# Designing a minibinder against FliS

The target is the flagellar export chaperone FliS from Syntrophobacteraceae.

Target sequence: MTAYAVSACQEHDASTAEFLNLIVRCYDALIRDFQDAKQAHADGRENVLMDRVRHAQDILTELLIGLDYERGGEIAANLGRIYNYMLRELIALRAAKAQETLERMIRMAADLREAWVHVADAA

Starting binder: MSEKEKKYKELLEELEEAFSKYVKALEKDPDSEEAKELLELLKELAKEIKENIPDPKKYAKNRFTIPGIKVVAKSEEGMKKLMKRLKEILKEE

Modelled complex:
Amino acid sequence: MTAYAVSACQEHDASTAEFLNLIVRCYDALIRDFQDAKQAHADGRENVLMDRVRHAQDILTELLIGLDYERGGEIAANLGRIYNYMLRELIALRAAKAQETLERMIRMAADLREAWVHVADAA
Amino acid sequence: MSEKEKKYKELLEELEEAFSKYVKALEKDPDSEEAKELLELLKELAKEIKENIPDPKKYAKNRFTIPGIKVVAKSEEGMKKLMKRLKEILKEE
Repeated sequence: MTAYAVSACQEHDASTAEFLNLIVRCYDALIRDFQDAKQAHADGRENVLMDRVRHAQDILTELLIGLDYERGGEIAANLGRIYNYMLRELIALRAAKAQETLERMIRMAADLREAWVHVADAA
Repeated sequence: MSEKEKKYKELLEELEEAFSKYVKALEKDPDSEEAKELLELLKELAKEIKENIPDPKKYAKNRFTIPGIKVVAKSEEGMKKLMKRLKEILKEE
């Protein structure tokens, strides 16, 4: 049960499990990036902040590109909107609202990660 | 198809529907009570599915491949390239 393309060959079950675990690890990295960015912003470390933002943007971009809209339907569409939302917030990240924005994205990513874990465990 | 296999398939369909509703609710308002309730439902459904696997030996090796999921027969090369790009990004942490 996934919004991403999965191999049609059932003989690659380990590859499917690896893919789903990789998705969960991507969310772990996103959460870490947002947390590091939040800390860097609080510390006034602009270079670290922008480095973590860029890393998060790279992850979100690949997750977005990897969506299979034909097979994933509404799930893929809504995930795409969420990833696009996060990308837009990172591009327009304002110093005055950076803490609040990053906290919200951390909550969104953490909750969505938990949902993925439940799906992966059932799969 | 046995009755147990039918129930298992129905639970997987319920999980997919709940996940779809959850992602939609999260997109609208991540702090909504609806999103929180759906996340809890996903947890409960996943537990029920695991407890009701019809033939654990048959499904154990395909644990992460849900029967009935429509998977587009895409290039295996394309999937491997996506996974490679993601792994490269994660190594740079």

All structures and binding outcomes here come from computational prediction, not from measurement.

## Mutant 1

Q: The starting binder is the first reference. Its Tyr22, in helix 1, packs against target Asp111, Leu112 and Ala115 and hydrogen-bonds to the backbone of the first two. What does p.Tyr22Arg do?

A: Predicted affinity decreases sharply, and the mutation is dropped. No reliable binding mode emerges. Flexible, charged arginine probably cannot reproduce the ring's combination of packing and hydrogen bonding.

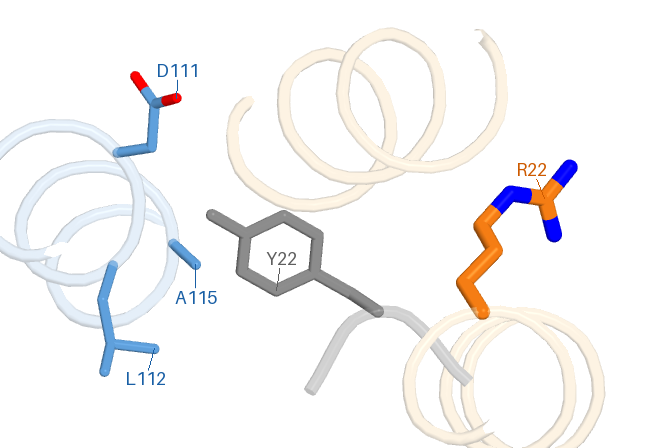
p.Tyr22Arg overlaid on the reference pose, with the old side chain gray, the new one orange, and target Asp111, Leu112 and Ala115 blue. In every panel, a dashed line is a polar contact in that particular model; the discussion ignores those that don't recur across predictions.

## Mutant 2

Q: Binder Phe19, in helix 1, nestles against target Ile75, Ala115, Trp116 and Val119. How does p.Phe19Lys fare?

A: It is predicted to bind more weakly and is discarded. The binder docks differently, with lysine touching target Thr61 and forming a salt bridge to Glu62. The original hydrophobic patch likely disfavors a charge.

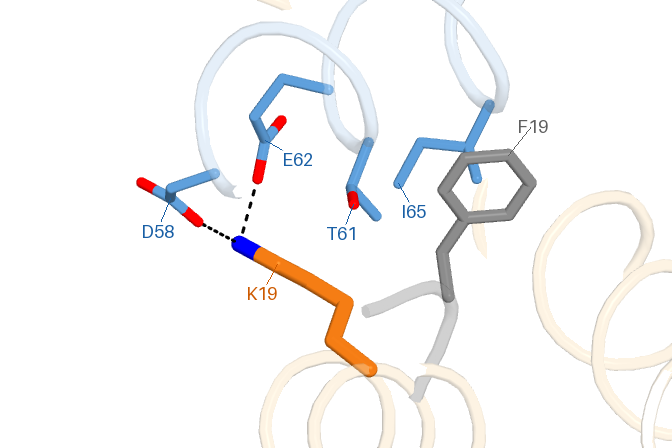
p.Phe19Lys near target Asp58, Thr61, Glu62 and Ile65, with the old binder overlaid on the new pose.

## Mutant 3

Q: In helix 2, binder Lys43 rests on target His118. What follows from p.Lys43Leu?

A: Predicted affinity decreases, so lysine stays. Leucine still touches His118, leaving the decline unexplained by contacts.

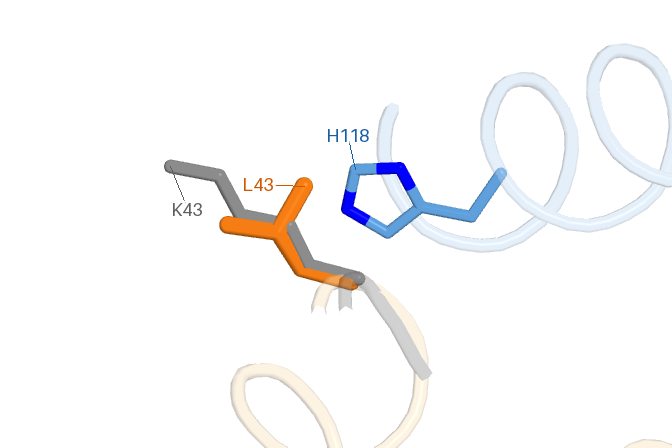
p.Lys43Leu beside target His118.

## Mutant 4

Q: What happens when p.Phe19Val replaces the binder ring lying against target Ile75, Ala115, Trp116 and Val119?

A: The mutant is predicted to bind far more weakly and is set aside. It has no dependable pose. Valine is hydrophobic but probably too small to cover this patch.

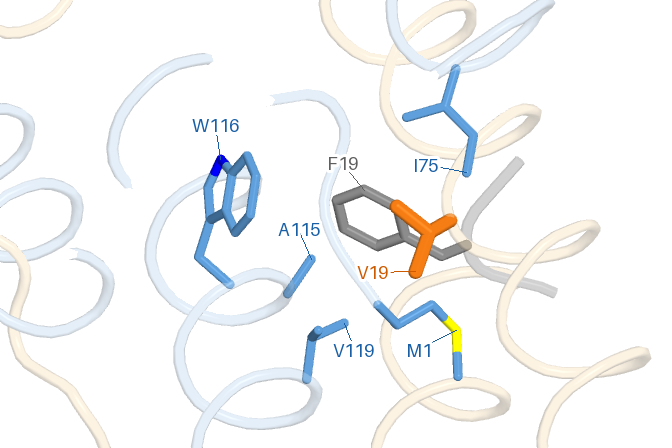
p.Phe19Val overlaid on the reference pose, near target Ile75, Ala115, Trp116 and Val119.

## Mutant 5

Q: Binder Tyr22 both packs and hydrogen-bonds at target Asp111 and Leu112. What is the effect of p.Tyr22Gln?

A: Predicted affinity decreases greatly, and tyrosine remains. The binder cannot be placed with confidence. Glutamine can donate hydrogen bonds but presumably lacks the ring's reach and surface.

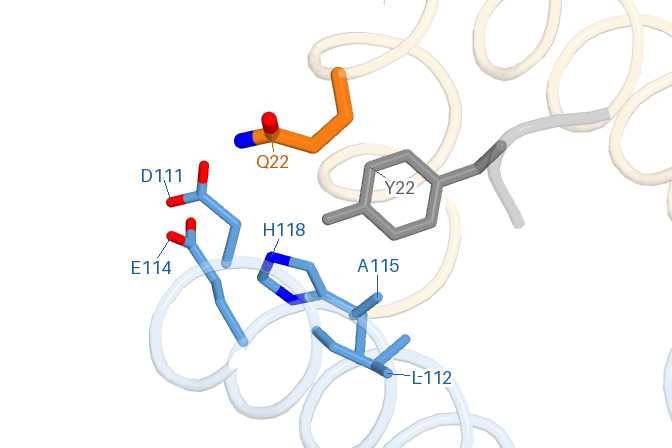
p.Tyr22Gln overlaid on the reference pose, near target Asp111, Leu112 and Ala115.

## Mutant 6

Q: Binder Leu39, in helix 2, contacts target Asp111, Glu114 and Ala115. How does p.Leu39Phe compare?

A: It is predicted to bind much more weakly and is rejected. Phenylalanine retains only Glu114. Binder Val71 gains packing elsewhere, but binder Tyr22 loses packing on target Asp111 and Leu112 and its hydrogen bond to Asp111. The added bulk may crowd that tyrosine.

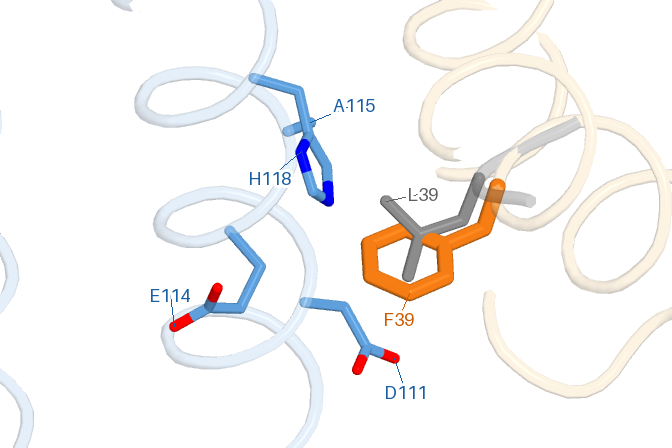
p.Leu39Phe with target Asp111, Glu114, Ala115 and His118.

## Mutant 7

Q: What does p.Tyr22Glu do where the binder meets target Asp111, Leu112 and Ala115?

A: Predicted affinity decreases steeply, so the reference stands. Again the docking is uncertain. With positive, neutral and negative replacements all faring badly, losing the phenolic ring is the likely common cause.

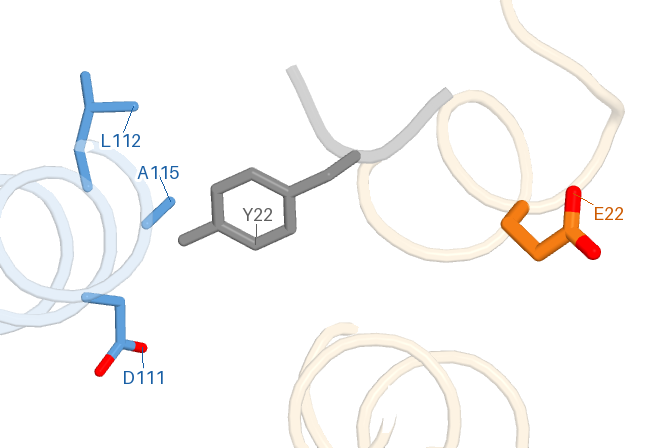
p.Tyr22Glu overlaid on the reference pose, near target Asp111, Leu112 and Ala115.

## Mutant 8

Q: In helix 3, binder Leu82 lies against target Gly66. What comes of p.Leu82Arg?

A: Predicted affinity increases, and this mutant becomes the reference. Arginine packs on target Phe19 and forms a salt bridge with Glu62. Binder loop residues also gain contacts: Ile69 with target Thr16 and Leu20, and Val71 with Ala76. A long chain with a charged tip seems suited to this partly hydrophobic, partly acidic surface.

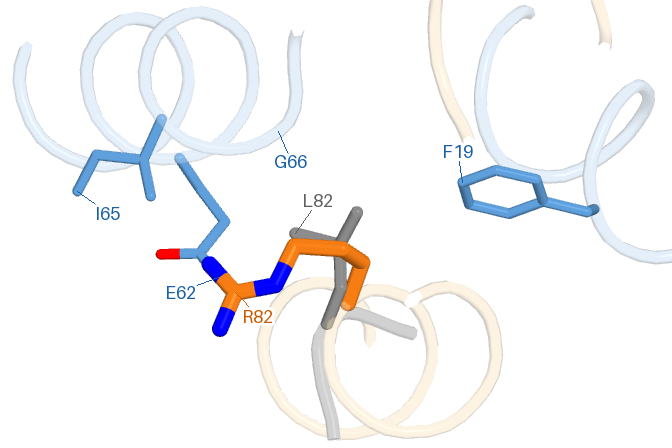
p.Leu82Arg with target Phe19, Glu62, Ile65 and Gly66.

## Mutant 9

Q: Binder Met83, in helix 3, packs against target Glu18, Phe19 and Leu22. How does p.Met83Phe perform?

A: It is predicted to bind more weakly, so methionine stays. The ring keeps those partners, but the pose shifts. Despite some new packing, binder Tyr22 loses its hydrogen bond to target Leu112. Flexible methionine may fit where a rigid ring displaces the binder.

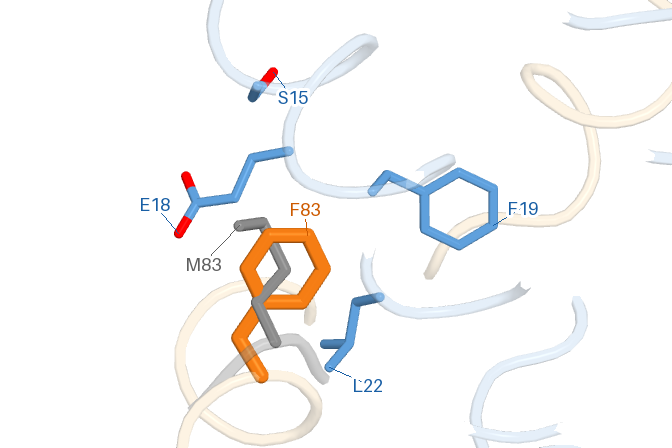
p.Met83Phe with target Glu18, Phe19 and Leu22.

## Mutant 10

Q: Binder Leu15, in helix 1, only grazes target Ala122. What does p.Leu15Ile change?

A: The mutant is predicted to bind more tightly and takes over as the reference. Isoleucine just brushes target Val119 and Ala122. Binder Arg82 gains target Ile65, while binder Lys50 and Ala73 lose packing. These contacts offer no clear explanation.

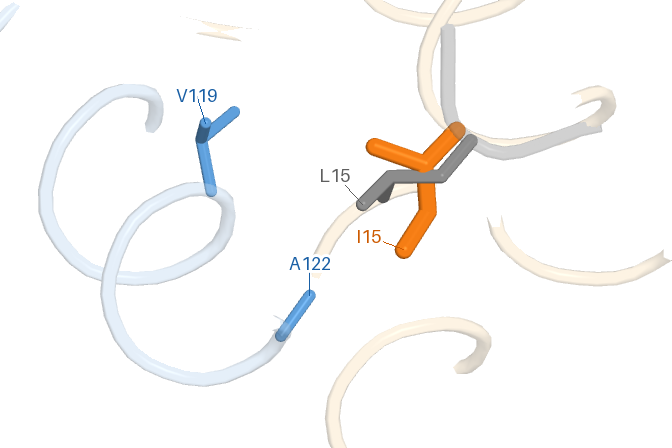
p.Leu15Ile near target Val119 and Ala122.

## Mutant 11

Q: Binder Tyr8, in helix 1, makes marginal contact with target Ala122. What results from p.Tyr8Met?

A: Predicted affinity decreases sharply, and the mutation is discarded. Methionine makes no persistent target contact. So faint an original contact hardly explains this; tyrosine may support the binder's own fold.

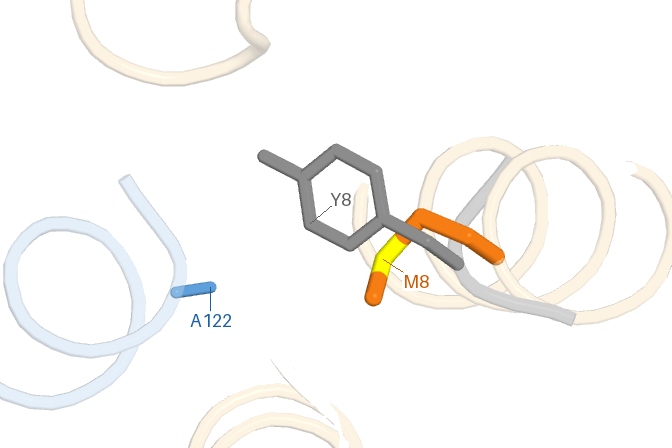
p.Tyr8Met near target Ala122.

## Mutant 12

Q: In helix 2, binder Ile49 sits against target Ala122. How does p.Ile49Tyr fare?

A: It is predicted to bind far more weakly and is not kept. Tyrosine keeps the packing and hydrogen-bonds to Ala122's backbone, but the pose moves. Binder Lys43 gains a salt bridge to target Glu114, while binder Leu42, Phe64 and Ile69 lose contacts. Accommodating the ring probably costs more than the new bonds return.

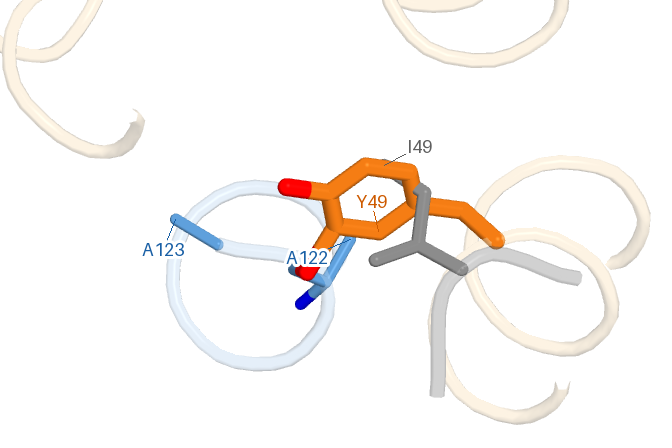
p.Ile49Tyr with target Ala122 and Ala123.

## Mutant 13

Q: Binder Met79, in helix 3, touches target Ser15 and Phe19. What does p.Met79Glu do?

A: Predicted affinity is essentially unchanged, and the reference stays. Glutamate hydrogen-bonds to Ser15 and still packs on target Phe19. Binder Phe64 loses its backbone hydrogen bond to target Arg71, while binder Lys74 gains one. Gains and losses apparently balance.

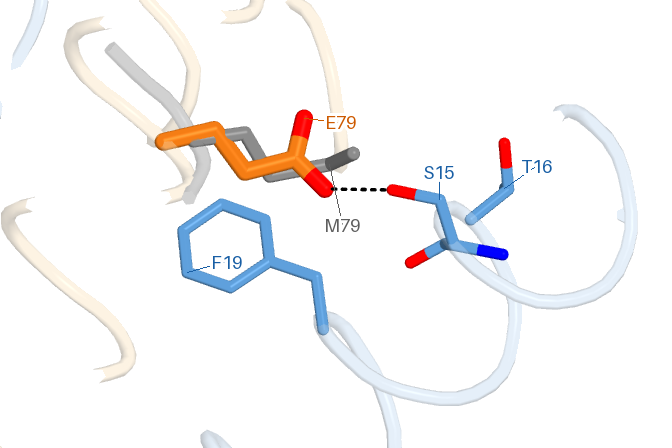
p.Met79Glu with target Ser15, Thr16 and Phe19.

## Mutant 14

Q: Binder Lys70, in the loop before helix 3, leans on target Arg71. What is the effect of p.Lys70Val?

A: Predicted affinity decreases, so lysine is retained. Valine scarcely reaches Arg71, binder Phe64 loses its hydrogen bond there, and binder Arg82 leaves target Ile65. The shorter, branched side chain may seat the loop less well.

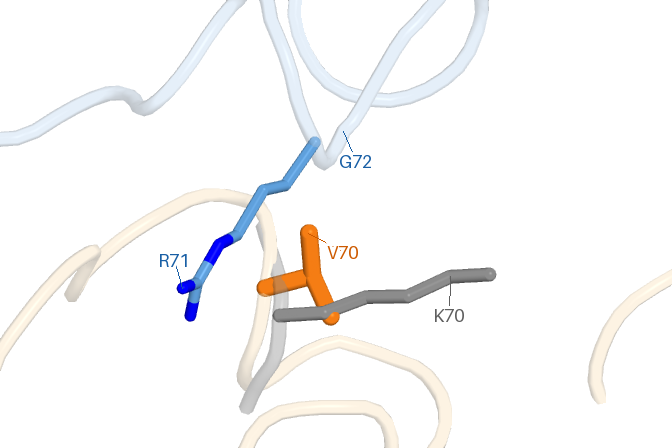
p.Lys70Val near target Arg71 and Gly72.

## Mutant 15

Q: In the same loop, binder Lys74 lightly touches target Asp68 and Arg71. How does p.Lys74Leu compare?

A: This mutant is predicted to bind more weakly and is dropped. Leucine skims those residues and target Gly66. Binder Tyr8 gains a hydrogen bond to target Ala122, but binder Phe64 and Ala73 lose theirs to Arg71. Lysine's charge near Asp68 may help position the loop.

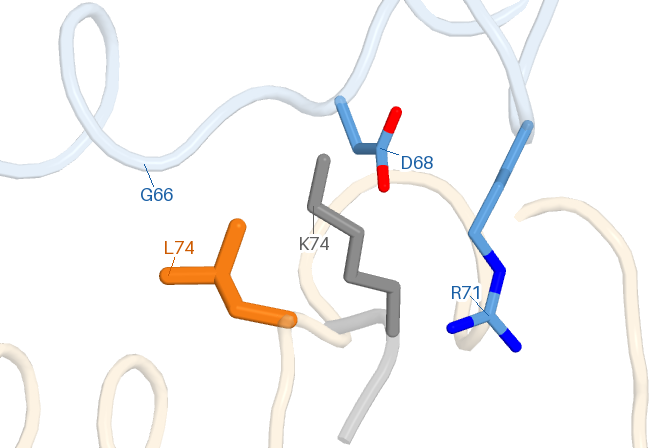
p.Lys74Leu near target Gly66, Asp68 and Arg71.

## Mutant 16

Q: Binder Arg82 packs against target Phe19, Ile65 and Gly66 and pairs with Glu62. What follows from p.Arg82Tyr?

A: It is predicted to bind about as tightly, and arginine stays. Tyrosine packs on target Phe19, Glu62 and Gly66 and hydrogen-bonds to Glu62's backbone. Reach and a polar tip may therefore matter more than charge.

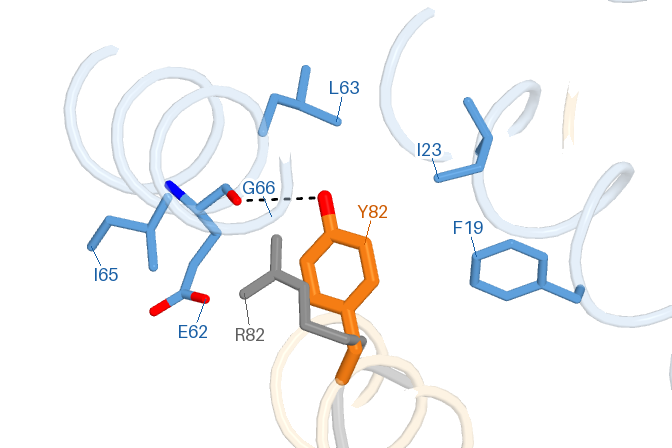
p.Arg82Tyr with target Phe19, Glu62, Ile65 and Gly66.

## Mutant 17

Q: Binder Arg85, in helix 3, also forms a salt bridge with target Glu62. What does p.Arg85Lys change?

A: Predicted affinity holds roughly level, leaving the reference in place. Lysine keeps the packing without the salt bridge, which is perhaps dispensable because binder Arg82 already pairs with Glu62.

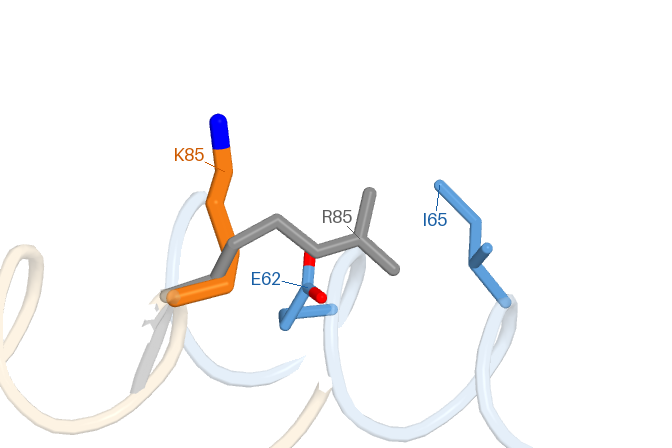
p.Arg85Lys with target Glu62 and Ile65.

## Mutant 18

Q: Binder Thr65, in the loop, hardly contacts target Arg71. How does p.Thr65Trp perform?

A: Predicted affinity increases, and the mutation is carried forward. Tryptophan likewise only grazes Arg71, but binder Arg63 gains a salt bridge to target Asp13 and packs on Thr16. The benefit is probably indirect, through the loop's shape.

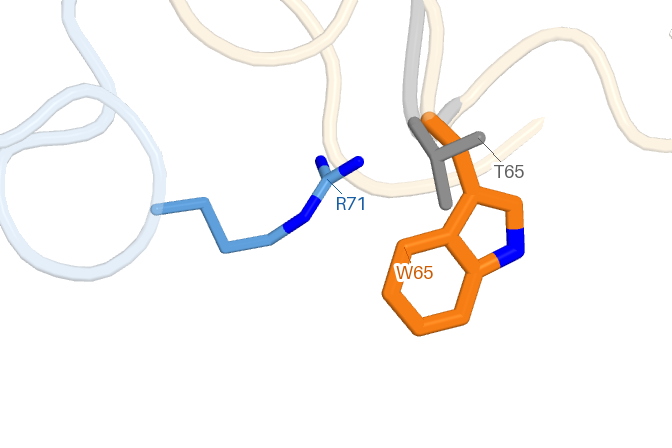
p.Thr65Trp near target Arg71.

## What FliS wants from a binder

The best design carries p.Leu15Ile+p.Thr65Trp+p.Leu82Arg. It has a confidently modelled interface and is predicted to bind far more tightly than the start.

Final binder: MSEKEKKYKELLEEIEEAFSKYVKALEKDPDSEEAKELLELLKELAKEIKENIPDPKKYAKNRFWIPGIKVVAKSEEGMKKRMKRLKEILKEE

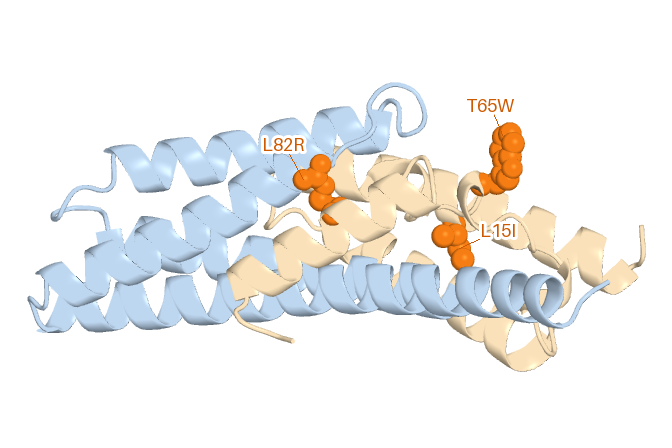
The final complex, with the target pale blue, the binder pale orange and the mutated side chains as orange spheres.

The predictions favor aromatic anchors in binder helix 1: Phe19 on the hydrophobic patch around target Trp116, and Tyr22 hydrogen-bonding to the backbone of target Asp111 and Leu112. They also favor binder Tyr8 and Ile15, for less evident reasons.

In helix 3, they favor flexible Met83 against target Phe19 and Leu22, and a long, polar-tipped side chain at binder position 82, arginine or tyrosine, reaching target Glu62. Binder position 79 tolerates glutamate and 85 tolerates lysine. In the binder loop, Trp65, Lys70 and Lys74 are preferred.

The predictions argue against smaller or charged replacements for the anchors, aromatic rings at binder positions 39, 49 and 83, and aliphatic replacements for the lysines at 43, 70 and 74.